# Fitting a minibinder to a GNAT family N-acetyltransferase

How can a small protein cover a greasy patch while accommodating the charges and exposed backbone around it? That is the problem posed by this site on a GNAT family N-acetyltransferase from Micrococcales, where leucine-rich helices and a nearby loop lie among acidic and basic side chains.

Target sequence: MRTLVLPDAIHHSSWLECAAEFDGAHRDGAGGEDWSLADLKDPAAFRAFVAELLAAALPETVQKPGYVPCTYLWITDGQAVVGSLAIRHELNDFLFNEGGHIGYSVRPSARRRGHAARALKEAVPIARALKISPLLLTCDEDNPGSRATIEKNGGVLEDVRNGKRRYWIPTE

Starting minibinder, 79 residues: DRRRDRIDRLKRRIEALKKRIYRIRNEGNGKEYGFDEDDMDILLRFLDRILDFAEIFGTDESYLEVFERLLESFEEYFQ

Predicted starting complex, target first:
């Protein structure tokens, strides 16, 4: 049940299939909003996209407006990419109120199979080792799956803002 | 070459960090770092994935910088 990997061009075809399955819906944690899926069919473009995702974790990288330094990870099931997870190194206003430190998404056909819960379980110790603590996690108020995942990982509810439940995973 | 030497140094740093994490786990001290045994295993496997990525794909210097910065954070956390 091995889940999180660093972005890697070896997953090119599987990543494209995953992204296409969202059919234009928001892919929280995926990054790369300025790239079209059509352009990413080109292997050189895909390698540049992967390099961009990796570089986003460096404090020296000039971030686009509204972006913070971020460690991007892909959620896998065997060789298949089934989702994305981002560990944001800091919180801007949007992230503090709605987005949290960790954003994630799972392709529709792979949902309700525990991938998100396992990915979050793996992401928490990674984020702590990156010195991101305490962790703010959020979910939509009407999302019992994400709520259960966050609470299973030790999230303690602080409040609800703009329809988002906001949880902190405390420093032990 | 200089890039190969850098990869070799990264590998040695990862192995040293893994030994430190193994000691912490084996001595039962993970809780002092906020980690249970599953957390420690997750971190060890994540470090192995970084090593595999760097070795197999001949990572250019920009990717190596990302891996080194990530490793630096882990090293500082476990000091």
């Amino acid at each position: 049940m091995r889940t999180l990997v660093l972005p890697d061009a070896i997953h090119h075809s599987s990543w494209l299939e995953c992204a296409a399955e969202f059919d234009g819906a928001h892919r929280d944690g995926a990054g790369g909003e300025d790239w079209s899926l059509a352009d990413l069919k080109d292997p050189a473009a895909f390698r540049a996209f992967v390099a961009e995702l990796l570089a986003a974790a460096l404090p020296e990288t000039v971030q686009k407006p509204g972006y913070v330094p971020c460690t991007y990870l892909w959620i896998t099931d065997g060789q298949a990419v089934v989702g994305s997870l981002a560990i944001r190194h800091e919180l801007n206003d949007f992230l503090f109120n709605e987005g949290g430190h960790i954003g994630y998404s799972v392709r529709p056909s792979a949902r309700r199979r525990g991938h998100a819960a396992r990915a979050l379980k793996e992401a928490v110790p990674i984020a702590r080792a990156l010195k991101i603590s305490p962790l703010l996690l959020t979910c939509d108020e009407d999302n019992p799956g994400s709520r259960a995942t966050i609470e299973k990982n030790g999230g303690v509810l602080e409040d609800v803002r703009n329809g988002k439940r906001r949880y902190w995973i405390p420093t032990e | 070459d200089r890039r190969r030497d850098r990869i070799d140094r990264l590998k040695r740093r990862i192995e040293a960090l893994k030994k430190r994490i193994y000691r912490i786990r084996n001595e039962g001290n993970g809780k002092e770092y906020g980690f249970d045994e599953d957390d420690m295993d997750i971190l060890l496997r994540f470090l192995d994935r970084i090593l595999d990525f760097a070795e197999i794909f001949g990572t250019d210097e920009s990717y190596l910088e990302v891996f080194e910065r990530l490793l630096e954070s882990f090293e500082e956390y476990f000091q």

Every structure and binding outcome here is computed, and none is measured. Each candidate is built on the running best and compared with it, and all changes are to the binder.

## Y63->I

Binder Y63, in helix 4, rests against target A51 and L54. Is isoleucine worth it here?

Prediction: Probably not; binding is expected to fall.

I63 keeps L54 but loses A51. The shorter, branched side chain probably covers less of this target helix than the ring does.

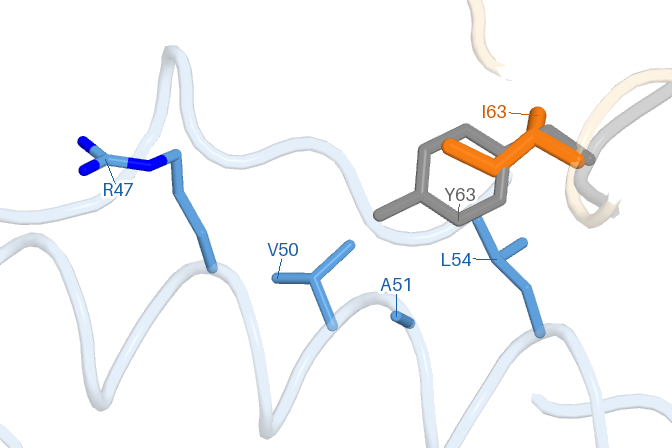
Y63->I beside target V50, A51 and L54, with the old side chain gray, the new one orange and target residues blue. Each close-up shows one of several predicted models, with close polar atoms joined by dashes; some don't hold up in repeat predictions, and the text doesn't count them.

## R49->Q

Binder R49, in helix 3, touches target R2, L4 and V5, hydrogen-bonds to the L4 backbone and forms a salt bridge with E122. Is glutamine affinity-enhancing, affinity-reducing or affinity-neutral?

Prediction: Affinity-enhancing, by a large margin.

Q49 lies against target V5 and L6 and hydrogen-bonds to the L6 backbone. A neutral amide suits exposed backbone, and removing a positive charge beside target R2 probably outweighs the lost salt bridge. This candidate becomes the running best.

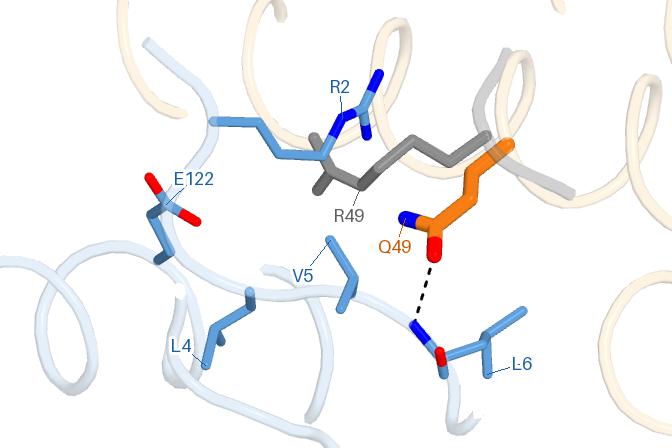
R49->Q with target R2, L4, V5, L6 and E122.

## D39->V

Binder D39, in helix 3, sits against target P125. Does valine improve on the running best?

Prediction: No, it is a large step backward.

V39 still touches P125, but binder F35 loses both P125 and R128 of the target. Valine is a poor helix former and lacks aspartate's polar group, so it may unsettle the junction with the loop carrying F35.

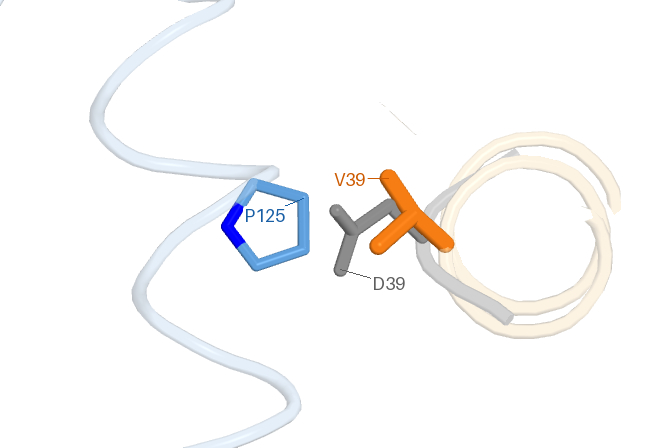
D39->V beside target P125.

## G34->E and I50->F

Binder loop residue G34 makes a backbone hydrogen bond with target R128, while I50 in helix 3 grazes target L6. What happens with glutamate and phenylalanine, respectively?

Prediction: Binding gets much weaker.

E34 keeps the hydrogen bond and reaches target E172. F50 settles against L6, but binder F46 loses that leucine and F57 loses target D8. Crowding at L6, loop strain or repulsion from E172 could each contribute.

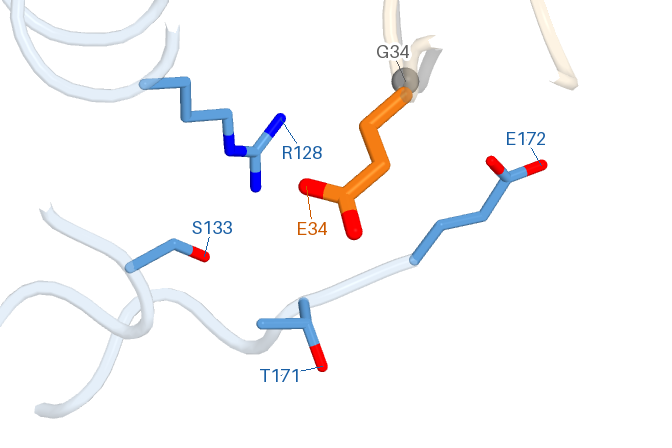
G34->E with target R128, S133, T171 and E172.

## G58->V

Binder G58 lies in the loop between helices 3 and 4, with no lasting target contact. Is valine worth trying?

Prediction: Not for binding; essentially no change is expected.

V58 also stays clear of the target. Its neighbor F57 lets go of target D8, which suggests that this contact is dispensable.

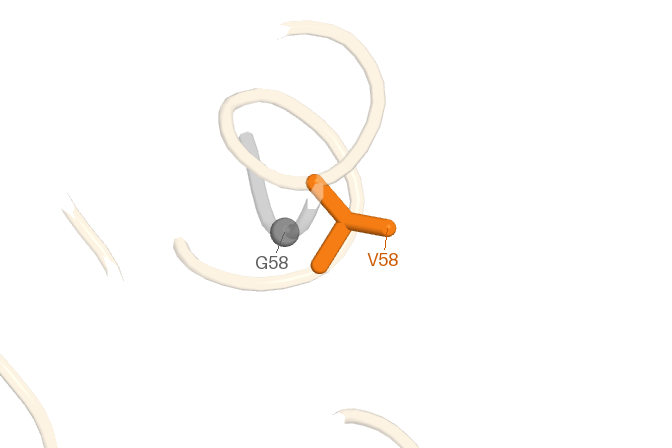
G58->V, with no target residue near enough to draw.

## S62->A

Binder S62, in helix 4, has no consistent hold on the target. How would you classify a change to alanine?

Prediction: Affinity-neutral.

A62 makes no stable contact either. Alanine generally favors helices, but any such benefit does not show here.

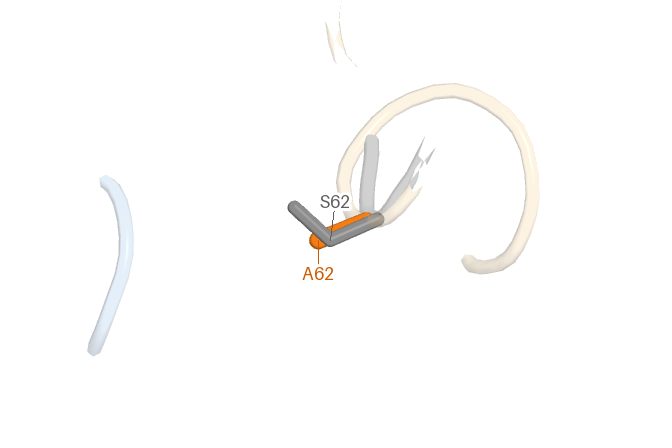
S62->A, with no target residue within drawing range.

## G58->V and E61->A

Neither binder G58 in the loop nor E61 in helix 4 engages the target. Is pairing valine at 58 with alanine at 61 an improvement?

Prediction: No, it is on par.

Both remain off the interface, and binder F57 again releases target D8. The charge at 61 appears to matter little.

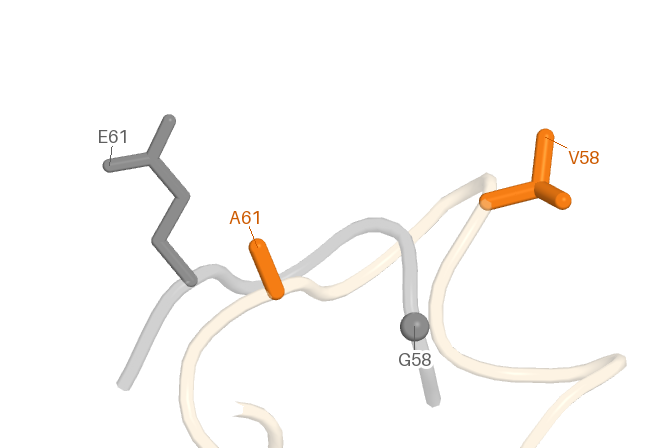
G58->V and E61->A, with the old binder overlaid on the new pose and no target residue close enough to show.

## F35->W and V66->S

Binder loop residue F35 leans on target P125 and R128, and V66 in helix 4 meets target L54 and L58. What do tryptophan at 35 and serine at 66 do to binding?

Prediction: It weakens sharply.

W35 only brushes R128, while S66 trades its greasy contacts for a hydrogen bond to the L54 backbone. Binder F53 picks up L54, but nonpolar contact is lost at both changed positions, and either loss could be responsible.

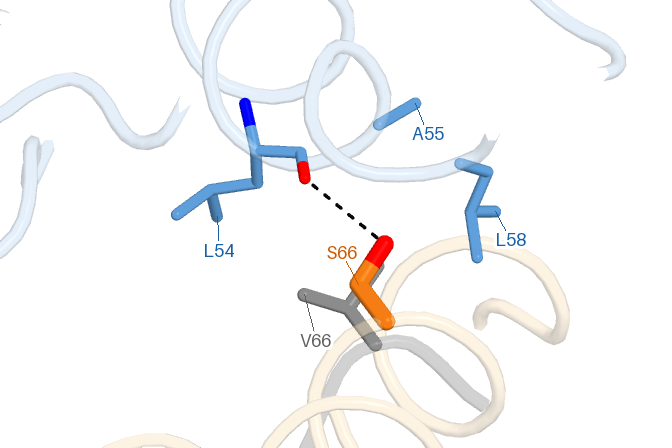
V66->S with target L54, A55 and L58.

## F53->L

Binder F53, in helix 3, contacts target L6 and D8. Is a smaller hydrophobe, leucine, worth it?

Prediction: Not for binding, which should stay about the same.

L53 retains L6 and gives up D8. The useful part of this side chain is probably its nonpolar contact with the target leucine.

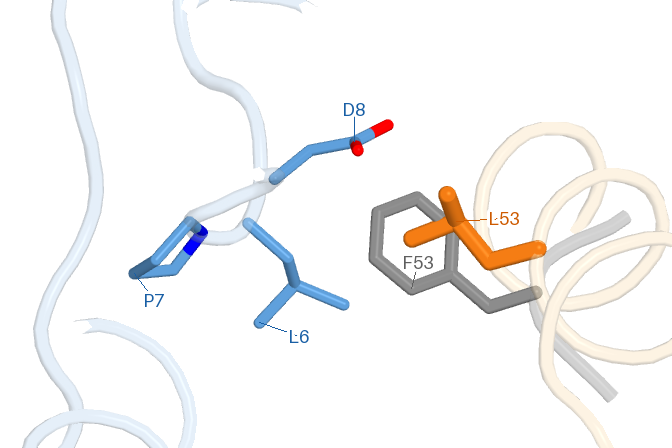
F53->L near target L6, P7 and D8.

## Y33->F and F53->L

Binder Y33, in helix 2, has no regular target partner, while F53 touches target L6 and D8. Do phenylalanine at 33 and leucine at 53 enhance affinity, reduce it or leave it alone?

Prediction: The pair is affinity-neutral.

F33 stays off the target and L53 again holds L6. The hydroxyl of Y33 seems unnecessary.

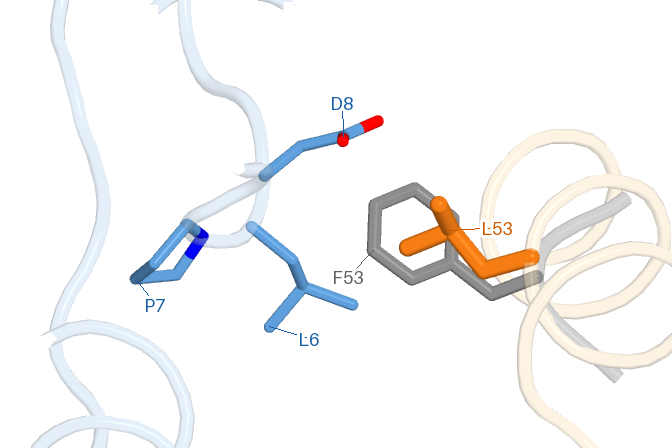
The F53->L change of this pair, with target L6, P7 and D8.

## F46->L

Binder F46, in helix 3, spans target L6, L73 and I126. Does leucine make a better binder here?

Prediction: No, it is a step backward.

L46 reaches only I126. Binder I42 and L43 slip off target P125, and D38 loses its salt bridge to K121, although binder R45 gains target R2, L4 and E122. The ring probably fills a hydrophobic hollow and sets how the helix sits.

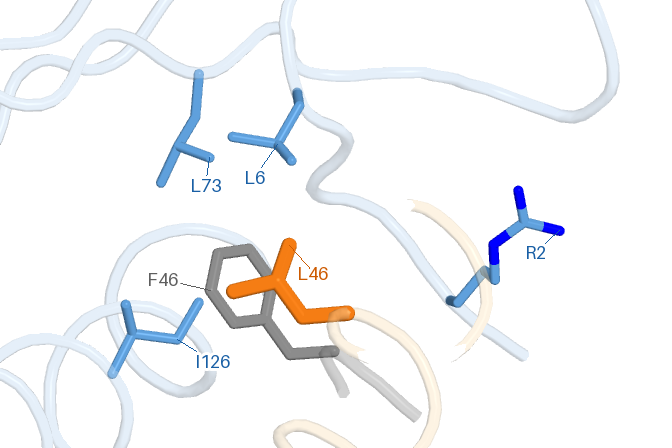
F46->L with target R2, L6, L73 and I126.

## F35->W and D38->H

Binder F35 covers target P125 and R128, and D38 in helix 3 forms a salt bridge with target K121. What follows from tryptophan at 35 and histidine at 38?

Prediction: Binding drops steeply.

W35 merely skims P125 and R128, and H38 finds no lasting partner. Tryptophan again seats poorly, perhaps because of its bulk, but its effect cannot be separated from the lost salt bridge.

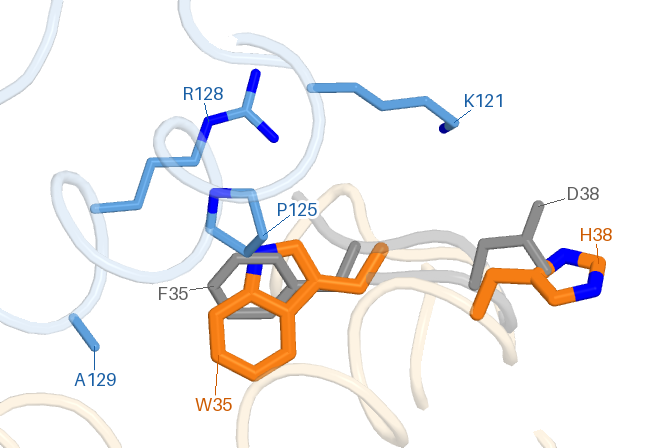
F35->W and D38->H with target K121, P125, R128 and A129.

## K31->E and L43->A

Binder K31, in helix 2, makes no persistent target contact, while L43 in helix 3 nestles against target P125, I126 and A129. Are glutamate at 31 and alanine at 43 worthwhile?

Prediction: Probably not; a large fall in binding is expected.

The complex cannot be placed reliably, so its contacts offer no explanation. Losing a central leucine is a plausible cause, though the charge reversal may also matter.

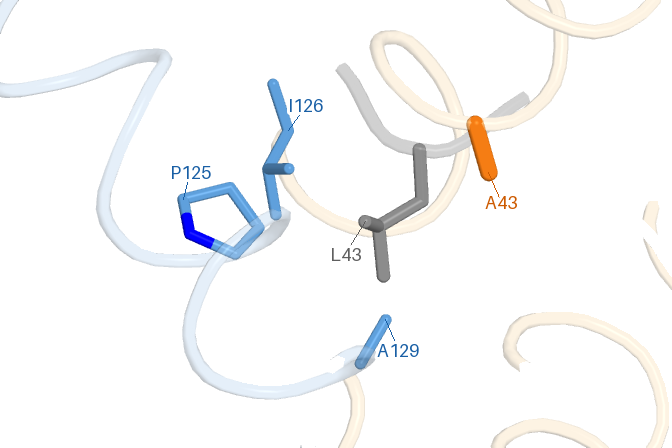
L43->A with target P125, I126 and A129.

## R45->D and V66->L

Binder R45, in helix 3, grazes target R2, and V66 touches target L54 and L58. Which affinity category fits aspartate at 45 with leucine at 66?

Prediction: Affinity-enhancing.

D45 forms a salt bridge with R2, and L66 keeps L54 but not L58. Binder I42 gains R2, S62 gains L54, and Y63 hydrogen-bonds to the target's P7 backbone, while binder R69 loses its salt bridge to E60.

Charge pairing and a reseated helix 4 could both help, and neither change is tested alone. Both join Q49 in the new running best.

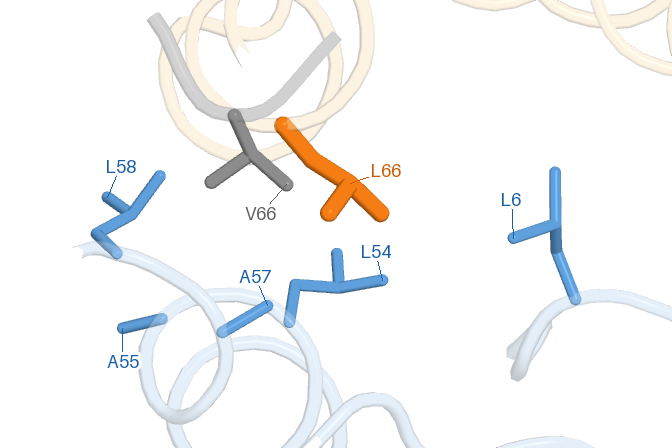
V66->L with target L6, L54, A57 and L58.

## Y33->V and Y63->F

Binder Y33 remains off the interface, while Y63 now touches target L54 and bonds to the P7 backbone. Do valine at 33 and phenylalanine at 63 beat the running best?

Prediction: No, they set binding back.

V33 finds no partner. F63 contacts A51 and L54 but has no hydroxyl to offer P7, and binder Q49 and F67 lose side-chain contact with target L6. The missing hydrogen bond may matter, though V33 could also disturb the binder's fold.

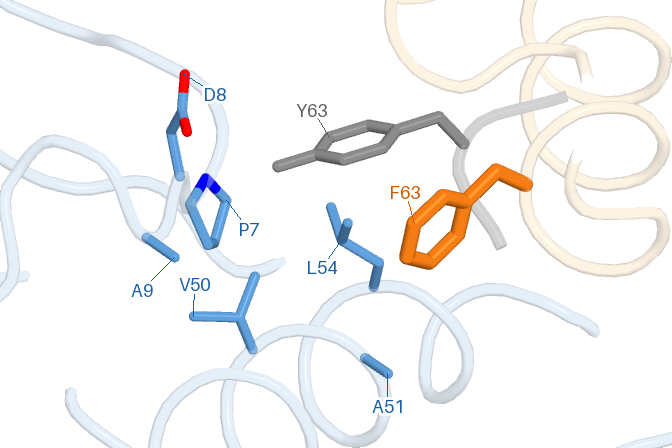
Y63->F with target P7, A51 and L54.

## F35->Y and Y77->F

Binder F35 rests on target P125 and R128, and Y77 in helix 4 lies along target R128, A129 and K131. What happens if they swap ring types?

Prediction: Very little; binding is roughly unchanged.

Both keep their partners, and Y35 adds a hydrogen bond to the P125 backbone. Binder D36 and D39 take over target K121, while D38 turns to target R2. The rings likely matter more than the hydroxyls, although opposing effects could cancel.

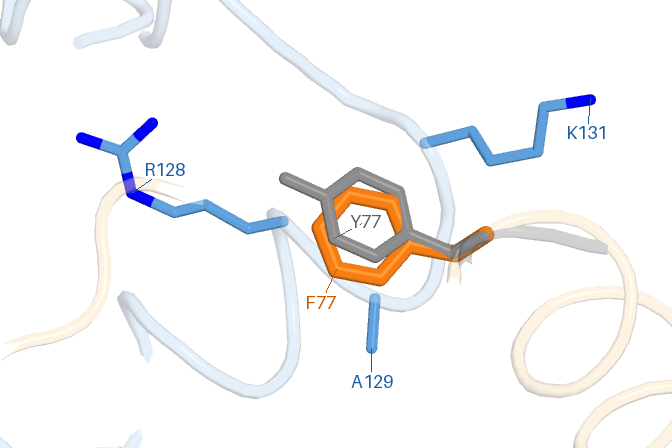
Y77->F with target R128, A129 and K131.

## F53->L alongside D45 and L66

In the current running best, binder F53 still touches target L6 and D8. Is leucine worth it in this setting?

Prediction: Not for binding; no real change is expected.

L53 keeps L6. Binder Q49 and F67 lose side-chain contact with that leucine, while L70 gains target L130. Position 53 again appears to tolerate either hydrophobe.

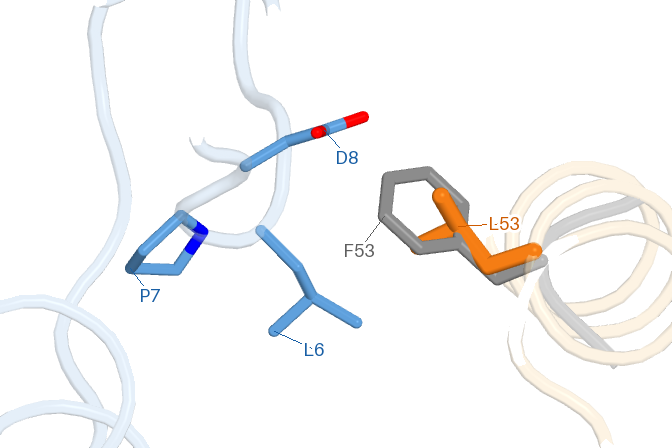
F53->L beside target L6, P7 and D8.

## The resulting design

The overall best carries R49->Q, R45->D and V66->L. It is predicted to bind far better than the starting design, with a confidently modelled interface.

Final sequence: DRRRDRIDRLKRRIEALKKRIYRIRNEGNGKEYGFDEDDMDILLDFLDQILDFAEIFGTDESYLELFERLLESFEEYFQ

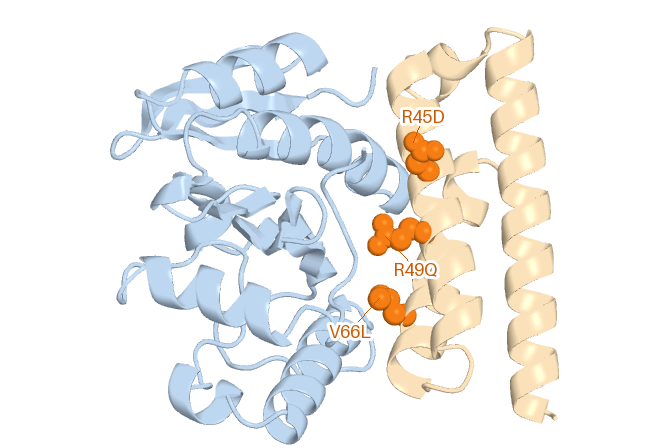
The whole final complex, with the target pale blue, the binder pale orange and side chains that differ from the start as orange spheres.

## What this target wants

The predictions favor a hydrophobic center on binder helix 3, with phenylalanine at 46 spanning target L6, L73 and I126, and I42 and L43 against P125. Position 53 accepts phenylalanine or leucine. On helix 4, the favored design places tyrosine at 63 and leucine at 66 against target L54, with F74 and an aromatic ring at 77 around A129.

At the rim, the predictions most clearly favor neutral glutamine at binder position 49, bonded to the target backbone. Aspartate at 45 opposite target R2 is supported as part of a pair. Binder D39 is worth keeping, and D38 supplies an acid near target K121. Binder position 35 appears to suit phenylalanine or tyrosine, while the changes tried at 58, 61 and 62 make little difference.

The predictions argue against arginine at 49, valine at 39, leucine at 46 and isoleucine at 63. With less certainty, because the changes come in pairs, they also discourage tryptophan at 35, added bulk at 34 or 50, histidine at 38, alanine at 43, phenylalanine at 63 and serine at 66.